Student: The target is the TRAP transporter substrate-binding protein DctP from Halobacteria.

Target sequence: MQGGLGLAGLAGCVGLGGSGGGGGGSGNGSGGGGESATLKFAISGNQQSAHYKGAELLAETVDENSNGRLQLDVICCQKAGGPPEITKSVQQGTLDMRLSAVNNLAGITSAWLFCQLPCLWQEHRSMYDFFNQSDVVSRINEEARKNLTNVLMKAYWGSNGGSMRHLHATSKAGFTVPSGSSGQKMRVTESPIEKATVDQWGFSPSPVAWSETVSAMKQGVVDGIHIHYWWLYDSGMFNQIEYTVETATQDSPAVVQINQGSYEGLSEDLQDILDRSIEEVTSRQIELDIEQGNKGKRLIKEENSDIQIYQPTESEMKEWRQAAAPVYEQWLGEPGVEPEFVRKAAEFQSYDPPGRIS

Starting minibinder: GLSKKEKILRAFLEFLIDLAKKKVDEGEPLDEVVEEIEGKVASQSEYGGDDLDMEEFMAVYKEMRDESLPELEAREKAQEAKQ

Structure prediction before any mutation:
């Protein structure tokens, strides 16, 4: 079972109740060769992002596979509103499709929260392989749909961060293991799991607003940030960084979503074309995300030549992983951190995460 | 004077204005550079979640852009003259 495959199974109503609001949604509805549809596909990333490039590739692929009968109208750059507005629009059918980092859906569902456990993923690509190949993903999608009403999860794409999260410091701190943390103040997201992880390593997690982070680093309010390479580069925050340790702590995917009515409004032929086209593009989109992260890391080094990027040794990585183990004891079994999902992720990878999984 | 909050936002956005200058110096057309940079500004909400007031953020960016526009136009003309 592929992750994000169209498990809802009901024919979408392109053009019904606005659910097919992508222009040509009302097609002629007949099985004849004249049926056509246009779906609005909203993404958050800018035109240089791996998200946008993947969406355009999908639009091209769908157009080619349908001989022009199915079109995607890609909408980027917050033109369809911010993430909460887009989520509501897809549930209501005023937007047909969207691509969202699963973390941006955390206010609605905790179904993907387990992804934030530290060191759950042996390697960056292992997460994508899990979400697109593991049988348990249908269960994860079912959990998400309990609160994401009228939305189908079709595929799992790159996070747009291009890498896993790493620790970045504003000074040449030189720490290589958790015992070198020295209580340094680390800017984190509002994720309680991320906060717990950074705390277990001996840093002082600090919830500084995104727009205030550059100033906070310049003023010494925080001594660093825990983040992906592309986001560090594209935000300009890399200019404040003098040292990185590649902890490869965590990542979460993005999910390709479609309004259930929009999907059900497509003929079975167009549904099949859309599903196959998404499957064709998914591996390449993930590659684009990884390439974006590699590009970000390279550009950071070129444009901030004084930065030191440290790759922990195998022994040092074991220390980072072991120090994070108490986070599993704290969170396993809480809403969204289902033992079954965590266990299946570990089994899929043939890898034992640092915490106890019963 | 600028308010404390406006100074903070300007410090955050300074990188993007400097990037625009670099791209124009490298020969990219000013209108394309501005469009690209505005896309990057708009995308910051993806990285910062809901703690970013995008209306205010965009307003500060546009003010900085307008303050820099004469210099950006001069850089474009200087680059064209090298052709």
């Amino acid at each position: 079972m592929q992750g994000g495959l169209g498990l809802a199974g009901l024919a979408g109503c392109v053009g019904l109740g606005g659910s097919g609001g992508g222009g040509g949604g009302s097609g002629n509805g007949s099985g004849g060769g004249g049926e056509s549809a246009t779906l609005k596909f909203a993404i958050s990333g800018n035109q240089q992002s791996a998200h946008y490039k993947g969406a355009e590739l999908l639009a091209e692929t769908v157009d080619e596979n349908s001989n022009g009968r199915l079109q995607l109208d890609v909408i980027c750059c917050q033109k369809a509103g911010g993430p909460p507005e887009i989520t509501k629009s897809v549930q209501q059918g005023t937007l047909d499709m969207r691509l969202s980092a699963v973390n941006n859906l955390a206010g609605i569902t905790s179904a993907w929260l387990f992804c934030q456990l530290p060191c759950l993923w042996q390697e960056h690509r292992s997460m994508y392989d899990f979400f697109n190949q593991s049988d348990v993903v249908s269960r994860i999608n079912e959990e998400a749909r309990k609160n994401l009403t009228n939305v189908l999860m079709k595929a799992y794409w790159g996070s747009n961060g291009g890498s896993m999260r790493h620790l970045h410091a504003t000074s040449k701190a030189g720490f290589t293991v958790p015992s070198g943390s020295s209580g340094q103040k680390m800017r984190v997201t509002e994720s309680p799991i991320e906060k717990a992880t950074v705390d277990q390593w001996g840093f002082s997690p600090s919830p500084v607003a995104w727009s205030e982070t550059v100033s906070a680093m310049k003023q010494g309010v925080v001594d660093g940030i825990h983040i992906h390479y592309w986001w560090l580069y594209d935000s300009g925050m890399f200019n404040q960084i003098e040292y990185t340790v590649e902890t490869a702590t965590q990542d979460s995917p993005a999910v390709v979503q479609i309004n259930q009515g929009s999907y059900e409004g497509l003929s079975e032929d167009l549904q099949d074309i859309l599903d196959r086209s998404i499957e064709e593009v998914t591996s390449r989109q993930i590659e684009l995300d990884i390439e974006q992260g590699n590009k970000g890391k390279r550009l950071i080094k070129e444009e901030n030549s004084d930065i030191q990027i440290y790759q922990p040794t195998e022994s040092e990585m074991k220390e980072w992983r072991q120090a994070a183990a108490p986070v599993y004891e704290q969170w396993l079994g809480e809403p969204g951190v289902e033992p079954e999902f965590v266990r299946k992720a570990a089994e899929f990878q043939s890898y034992d995460p640092p915490g106890r999984i019963s | 004077g600028l308010s404390k909050k406006e100074k903070i936002l300007r410090a955050f956005l300074e990188f993007l204005i400097d990037l625009a200058k670099k791209k124009v110096d490298e020969g990219e057309p000013l209108d394309e550079v501005v469009e690209e940079i505005e896309g990057k500004v708009a995308s910051q909400s993806e990285y910062g979640g809901d703690d970013l007031d995008m209306e205010e953020f965009m307003a500060v960016y546009k003010e900085m852009r307008d303050e820099s526009l004469p210099e950006l136009e001069a850089r474009e003309k200087a680059q064209e003259a090298k052709q």

Tutor: All structures and binding outcomes here come from computed models of the complex, not from measurements.

Student: What happens with lysine in place of the binder's Ser43?

Tutor: Ser43, on helix 2, hydrogen-bonds to the backbone and side chain of target Asn46. The variant is predicted to bind more weakly. It has no reliable modelled placement, but a long lysine probably cannot reproduce those close bonds.

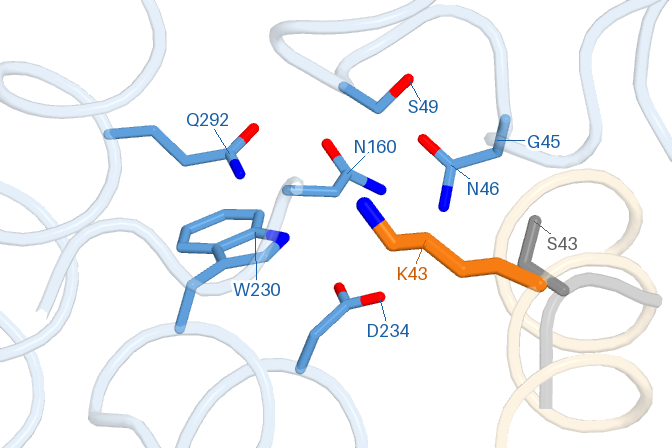
Lysine (orange) in place of Ser43 (gray), overlaid on the starting pose, with target residues including Asn46 and Asp234 in blue. Throughout, dashed lines are the polar contacts of just the one model drawn; some don't hold up in repeat predictions, and the text doesn't count them.

Student: And arginine in place of Glu26?

Tutor: Glu26, on helix 1, has no steady target partner. Computed binding goes up, so this becomes the reference, the best design so far and the basis for the next edit. Arg26 only brushes target Glu303, but swapping a negative charge for a positive one plausibly suits that acidic neighbor.

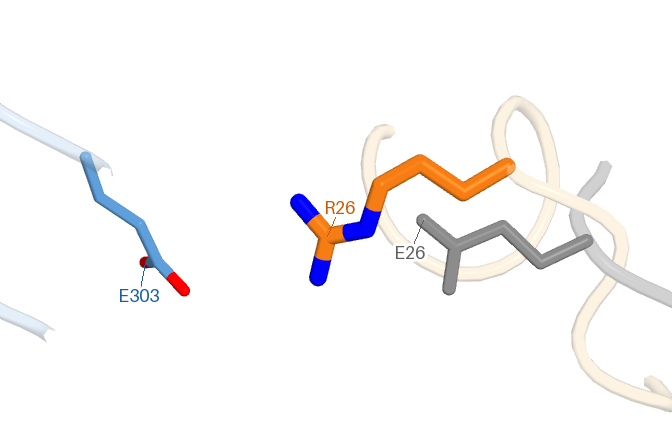
Arginine in place of Glu26, with target Glu303.

Student: What about aspartate in place of Leu9?

Tutor: Leu9, on helix 1, just grazes target Ser211. The variant scores far below the reference, with no dependable binding arrangement. So faint a contact doesn't explain that; perhaps aspartate disturbs the binder's own helix or core.

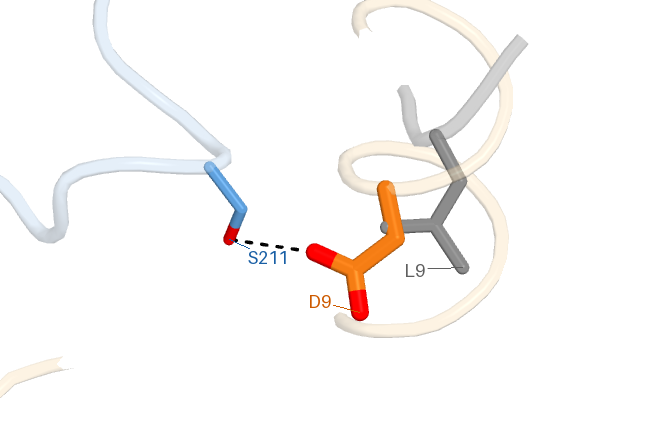
Aspartate in place of Leu9, with target Ser211.

Student: How does serine in place of Lys40 fare?

Tutor: Lys40, on helix 2, forms a salt bridge with target Asp234. Serine comes out ahead in the prediction and is kept. It hydrogen-bonds to Asp234, while binder Phe15, Leu16 and Leu19 gain contact with target Met237, Ser235 and Tyr233, respectively. The shorter side chain may let helix 1 settle closer.

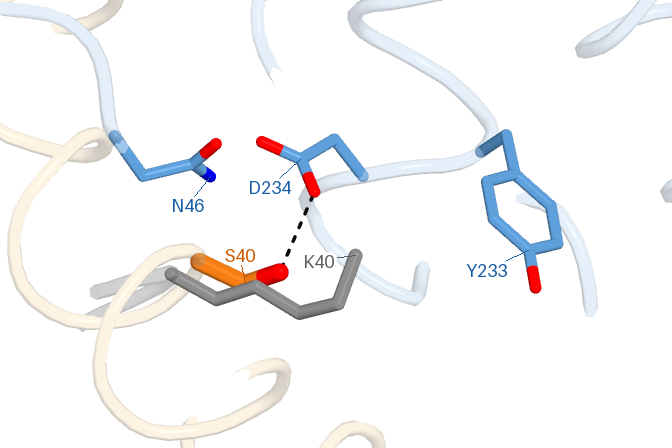
Serine in place of Lys40, with target Asn46, Tyr233 and Asp234.

Student: And threonine in place of Phe12?

Tutor: Phe12, on helix 1, rests against target Trp210, Ser211, Val214 and Met237. Computed binding is about level, so the reference stands. Threonine keeps the Val214 contact and hydrogen-bonds to Ser211's backbone, while binder Gln44 loses its bond to target Asp234's backbone. The gain may offset the losses.

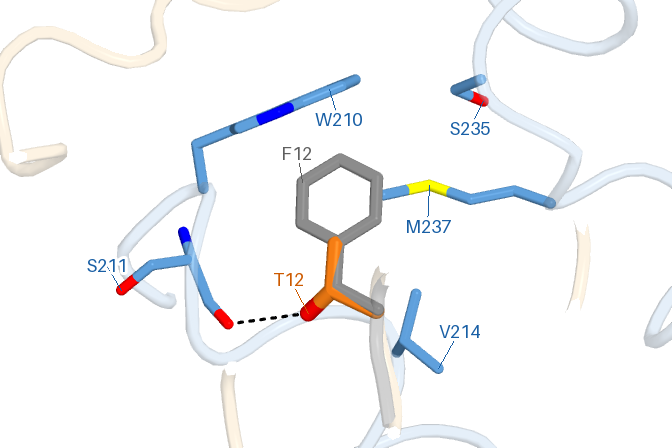
Threonine in place of Phe12, with target Trp210, Ser211, Val214 and Met237.

Student: What does tryptophan in place of Ala11 do?

Tutor: Ala11, on helix 1, lightly touches target Val214 and Ser215. This edit is expected to hurt. Tryptophan lies against Ser215, but binder Phe12 loses contact with target Ser211, suggesting that the bulky ring nudges its neighbors aside.

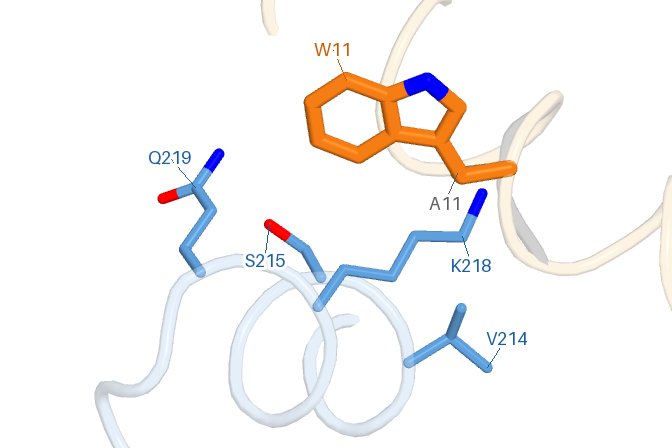
Tryptophan in place of Ala11, with target Val214, Ser215 and Lys218.

Student: What about the round with glutamate in place of Tyr47?

Tutor: Tyr47, on helix 2, nestles against target Trp210, Trp231 and Asp234, hydrogen-bonding to the last. Computed binding goes down. Glutamate forms a salt bridge with target Arg165 and touches Ile227 and both tryptophans, but loses Asp234. An aromatic ring with a hydrogen-bond donor seems to suit this pocket better.

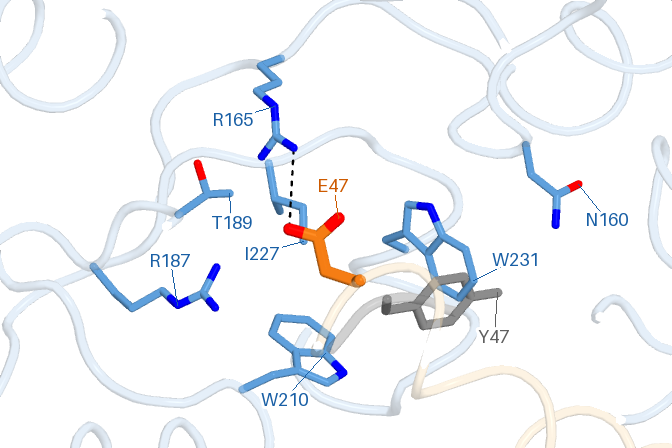
Glutamate in place of Tyr47, with target Arg165, Trp210, Ile227 and Trp231.

Student: And isoleucine in place of Ser40?

Tutor: Ser40 holds the hydrogen bond to target Asp234. The variant is predicted to bind far more weakly and cannot be placed with confidence. Isoleucine's branched, nonpolar side chain probably crowds the aspartate while offering it no partner.

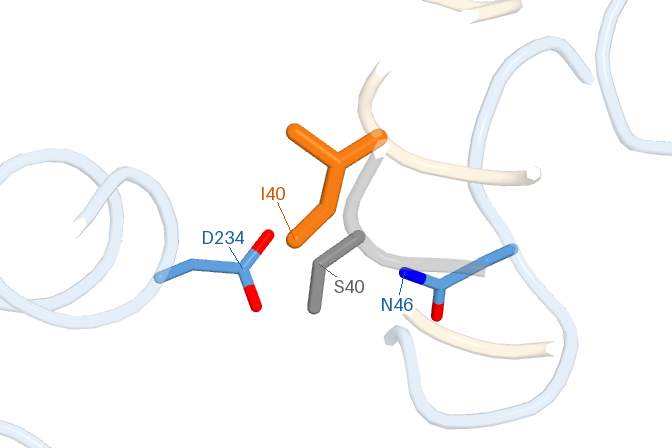
Isoleucine in place of Ser40, with target Asn46 and Asp234.

Student: How about glutamate in place of Gly39?

Tutor: Gly39, on helix 2, hydrogen-bonds through its backbone to target Asn46. Glutamate comes out far behind in the prediction, leaving the docking uncertain. Such a close backbone approach may leave little room for a large, charged side chain.

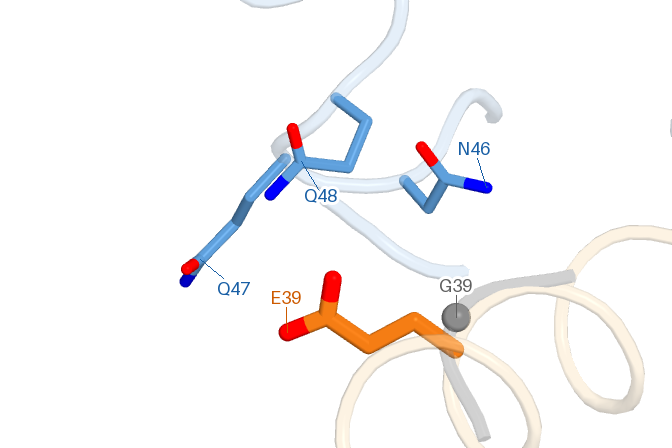
Glutamate in place of Gly39, with target Asn46, Gln47 and Gln48.

Student: What follows from tyrosine in place of Ser45?

Tutor: Ser45, on helix 2, hydrogen-bonds to target Gln78. The variant scores below the reference. Tyrosine meets target Gly82 instead, and binder Ser43 and Glu46 gain interactions with target Trp231 and Ser44. However, binder Leu16, Leu19 and Lys22 lose theirs with target Ser235, Tyr233 and Asn239, so the ring may tilt helix 1 away.

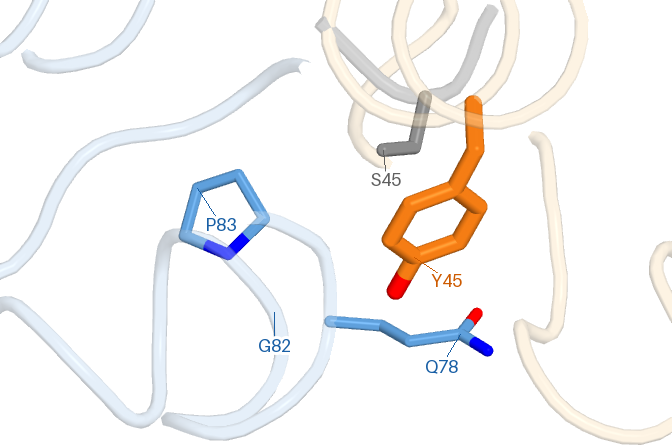
Tyrosine in place of Ser45, with target Gln78, Gly82 and Pro83.

Student: And tyrosine in place of Ser40?

Tutor: This removes the serine hydroxyl bonded to target Asp234. Computed binding drops steeply, and no trustworthy arrangement emerges. Tyrosine has a hydroxyl too, but its rigid ring probably cannot fit where serine, or even flexible lysine, can.

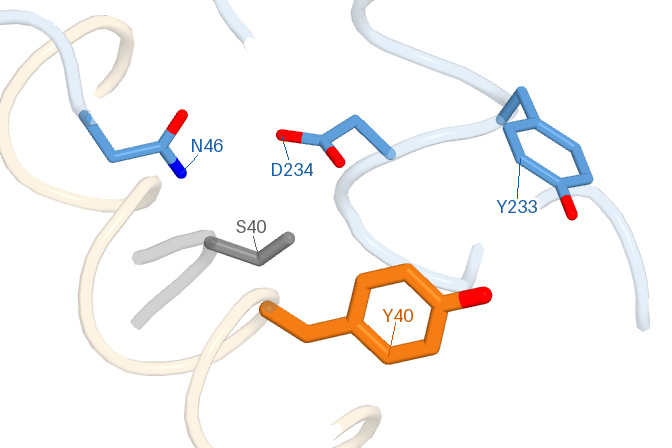
Tyrosine in place of Ser40, with target Asn46, Tyr233 and Asp234.

Student: What about asparagine in place of Phe15?

Tutor: Phe15, on helix 1, lies against target Val214, Lys218, Gly236, Met237 and Gln240. The variant is predicted to bind far more tightly and becomes the reference. Asparagine hydrogen-bonds to target Asn239, Gln240 and the Gly236 backbone, likely satisfying polar groups that the ring cannot. Binder Leu19 and Lys22 also gain contact with target Glu303, and binder Tyr47 bonds to target Trp230, though binder Leu52 leaves target Ser211.

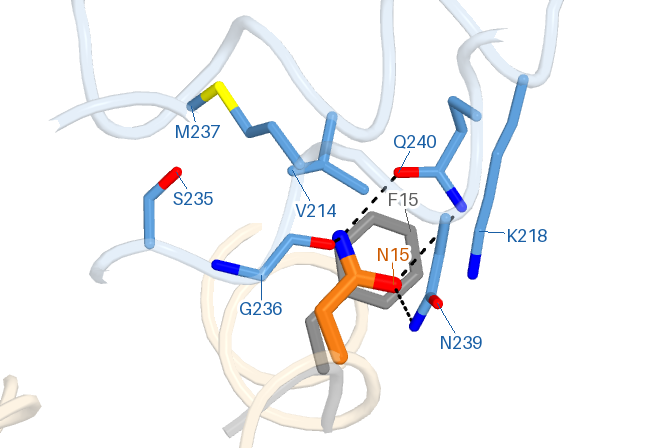
Asparagine in place of Phe15, with target Gly236, Met237, Asn239 and Gln240.

Student: And alanine in place of Asn15?

Tutor: Asn15 makes those bonds to target Gly236, Asn239 and Gln240. Alanine comes out behind in the prediction. It only rests against Gly236, and binder Leu19 shifts from target Glu303 to Phe238. This suggests that asparagine's hydrogen bonds matter, beyond its being smaller than phenylalanine.

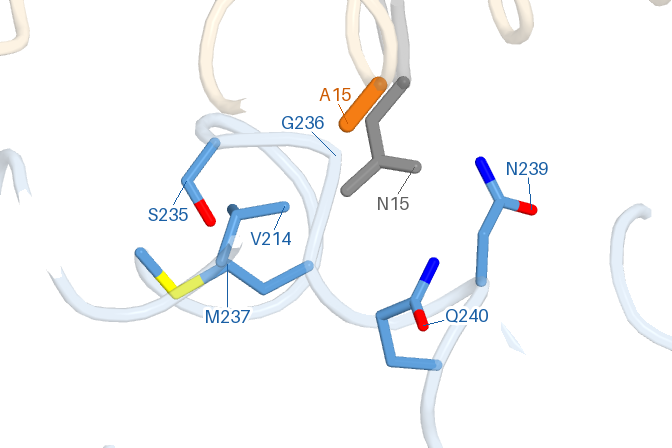
Alanine in place of Asn15, with target Gly236, Asn239 and Gln240.

Student: How does the round with glycine in place of Ala42 go?

Tutor: Ala42, on helix 2, skims target Gln78. Computed binding hardly moves, and alanine stays. Glycine makes the same marginal contact, so the methyl group apparently contributes little.

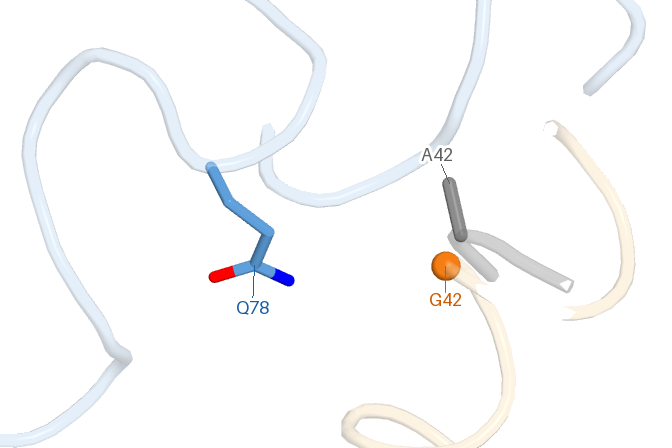
Glycine in place of Ala42, with target Gln78.

Student: What about asparagine in place of Ser45?

Tutor: Ser45 touches and hydrogen-bonds to target Gln78. The variant scores about even with the reference and isn't kept. Asparagine preserves the bond, while binder loop residues Asp51 and Leu52 gain contacts with target Ser211. A compact polar side chain seems sufficient here.

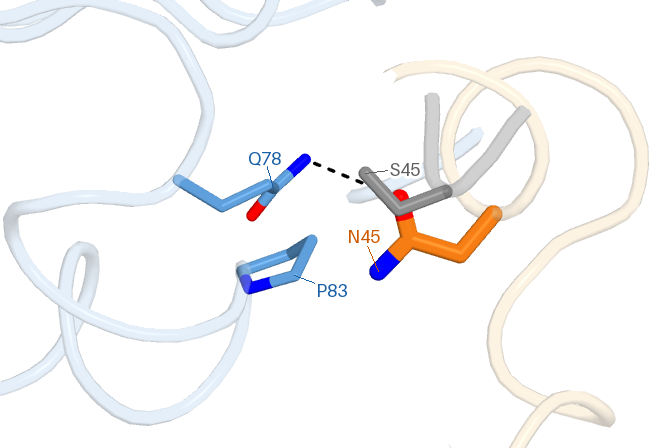
Asparagine in place of Ser45, with target Gln78 and Pro83.

Student: And asparagine in place of Arg26?

Tutor: In the current reference, Arg26 forms a salt bridge with target Glu303. Predicted binding is essentially unchanged, so arginine stays. Asparagine hydrogen-bonds to Glu303, binder Leu19 loses contact with that residue, and binder Glu46 gains a backbone bond to target Asn104. Replacing the original glutamate with a hydrogen-bond donor may matter more than adding positive charge.

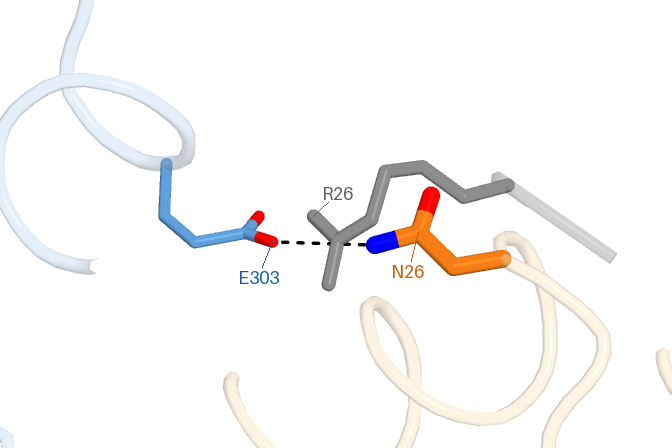
Asparagine in place of Arg26, with target Glu303.

Student: Which design ranks highest overall?

Tutor: The one with arginine in place of Glu26, serine in place of Lys40 and asparagine in place of Phe15. It is predicted to bind far more tightly than the start.

Its sequence: GLSKKEKILRAFLENLIDLAKKKVDRGEPLDEVVEEIEGSVASQSEYGGDDLDMEEFMAVYKEMRDESLPELEAREKAQEAKQ

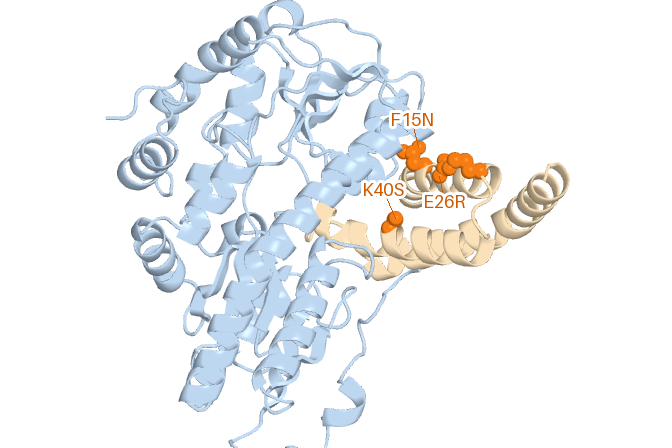
The final complex, with the target pale blue, the binder pale orange, and binder Asn15, Arg26 and Ser40 as orange spheres.

Student: So what does this target want from a binder?

Tutor: The predictions favor a close, hydrogen-bonded fit along helix 2: binder Gly39 and Ser43 against target Asn46, a small polar residue at position 40 for target Asp234, and binder Tyr47 beside target Trp210 and Trp231. On helix 1, they favor asparagine at 15 for target Gly236, Asn239 and Gln240, and a positive or neutral donor at 26 for target Glu303. The binder tolerates threonine at 12, glycine at 42 and asparagine at 45.

They disfavor bulky rings at 11 and 45, long charged side chains at 39 and 43, acidic replacements for Leu9 or Tyr47, nonpolar residues at 15, and branched nonpolar or aromatic bulk at 40.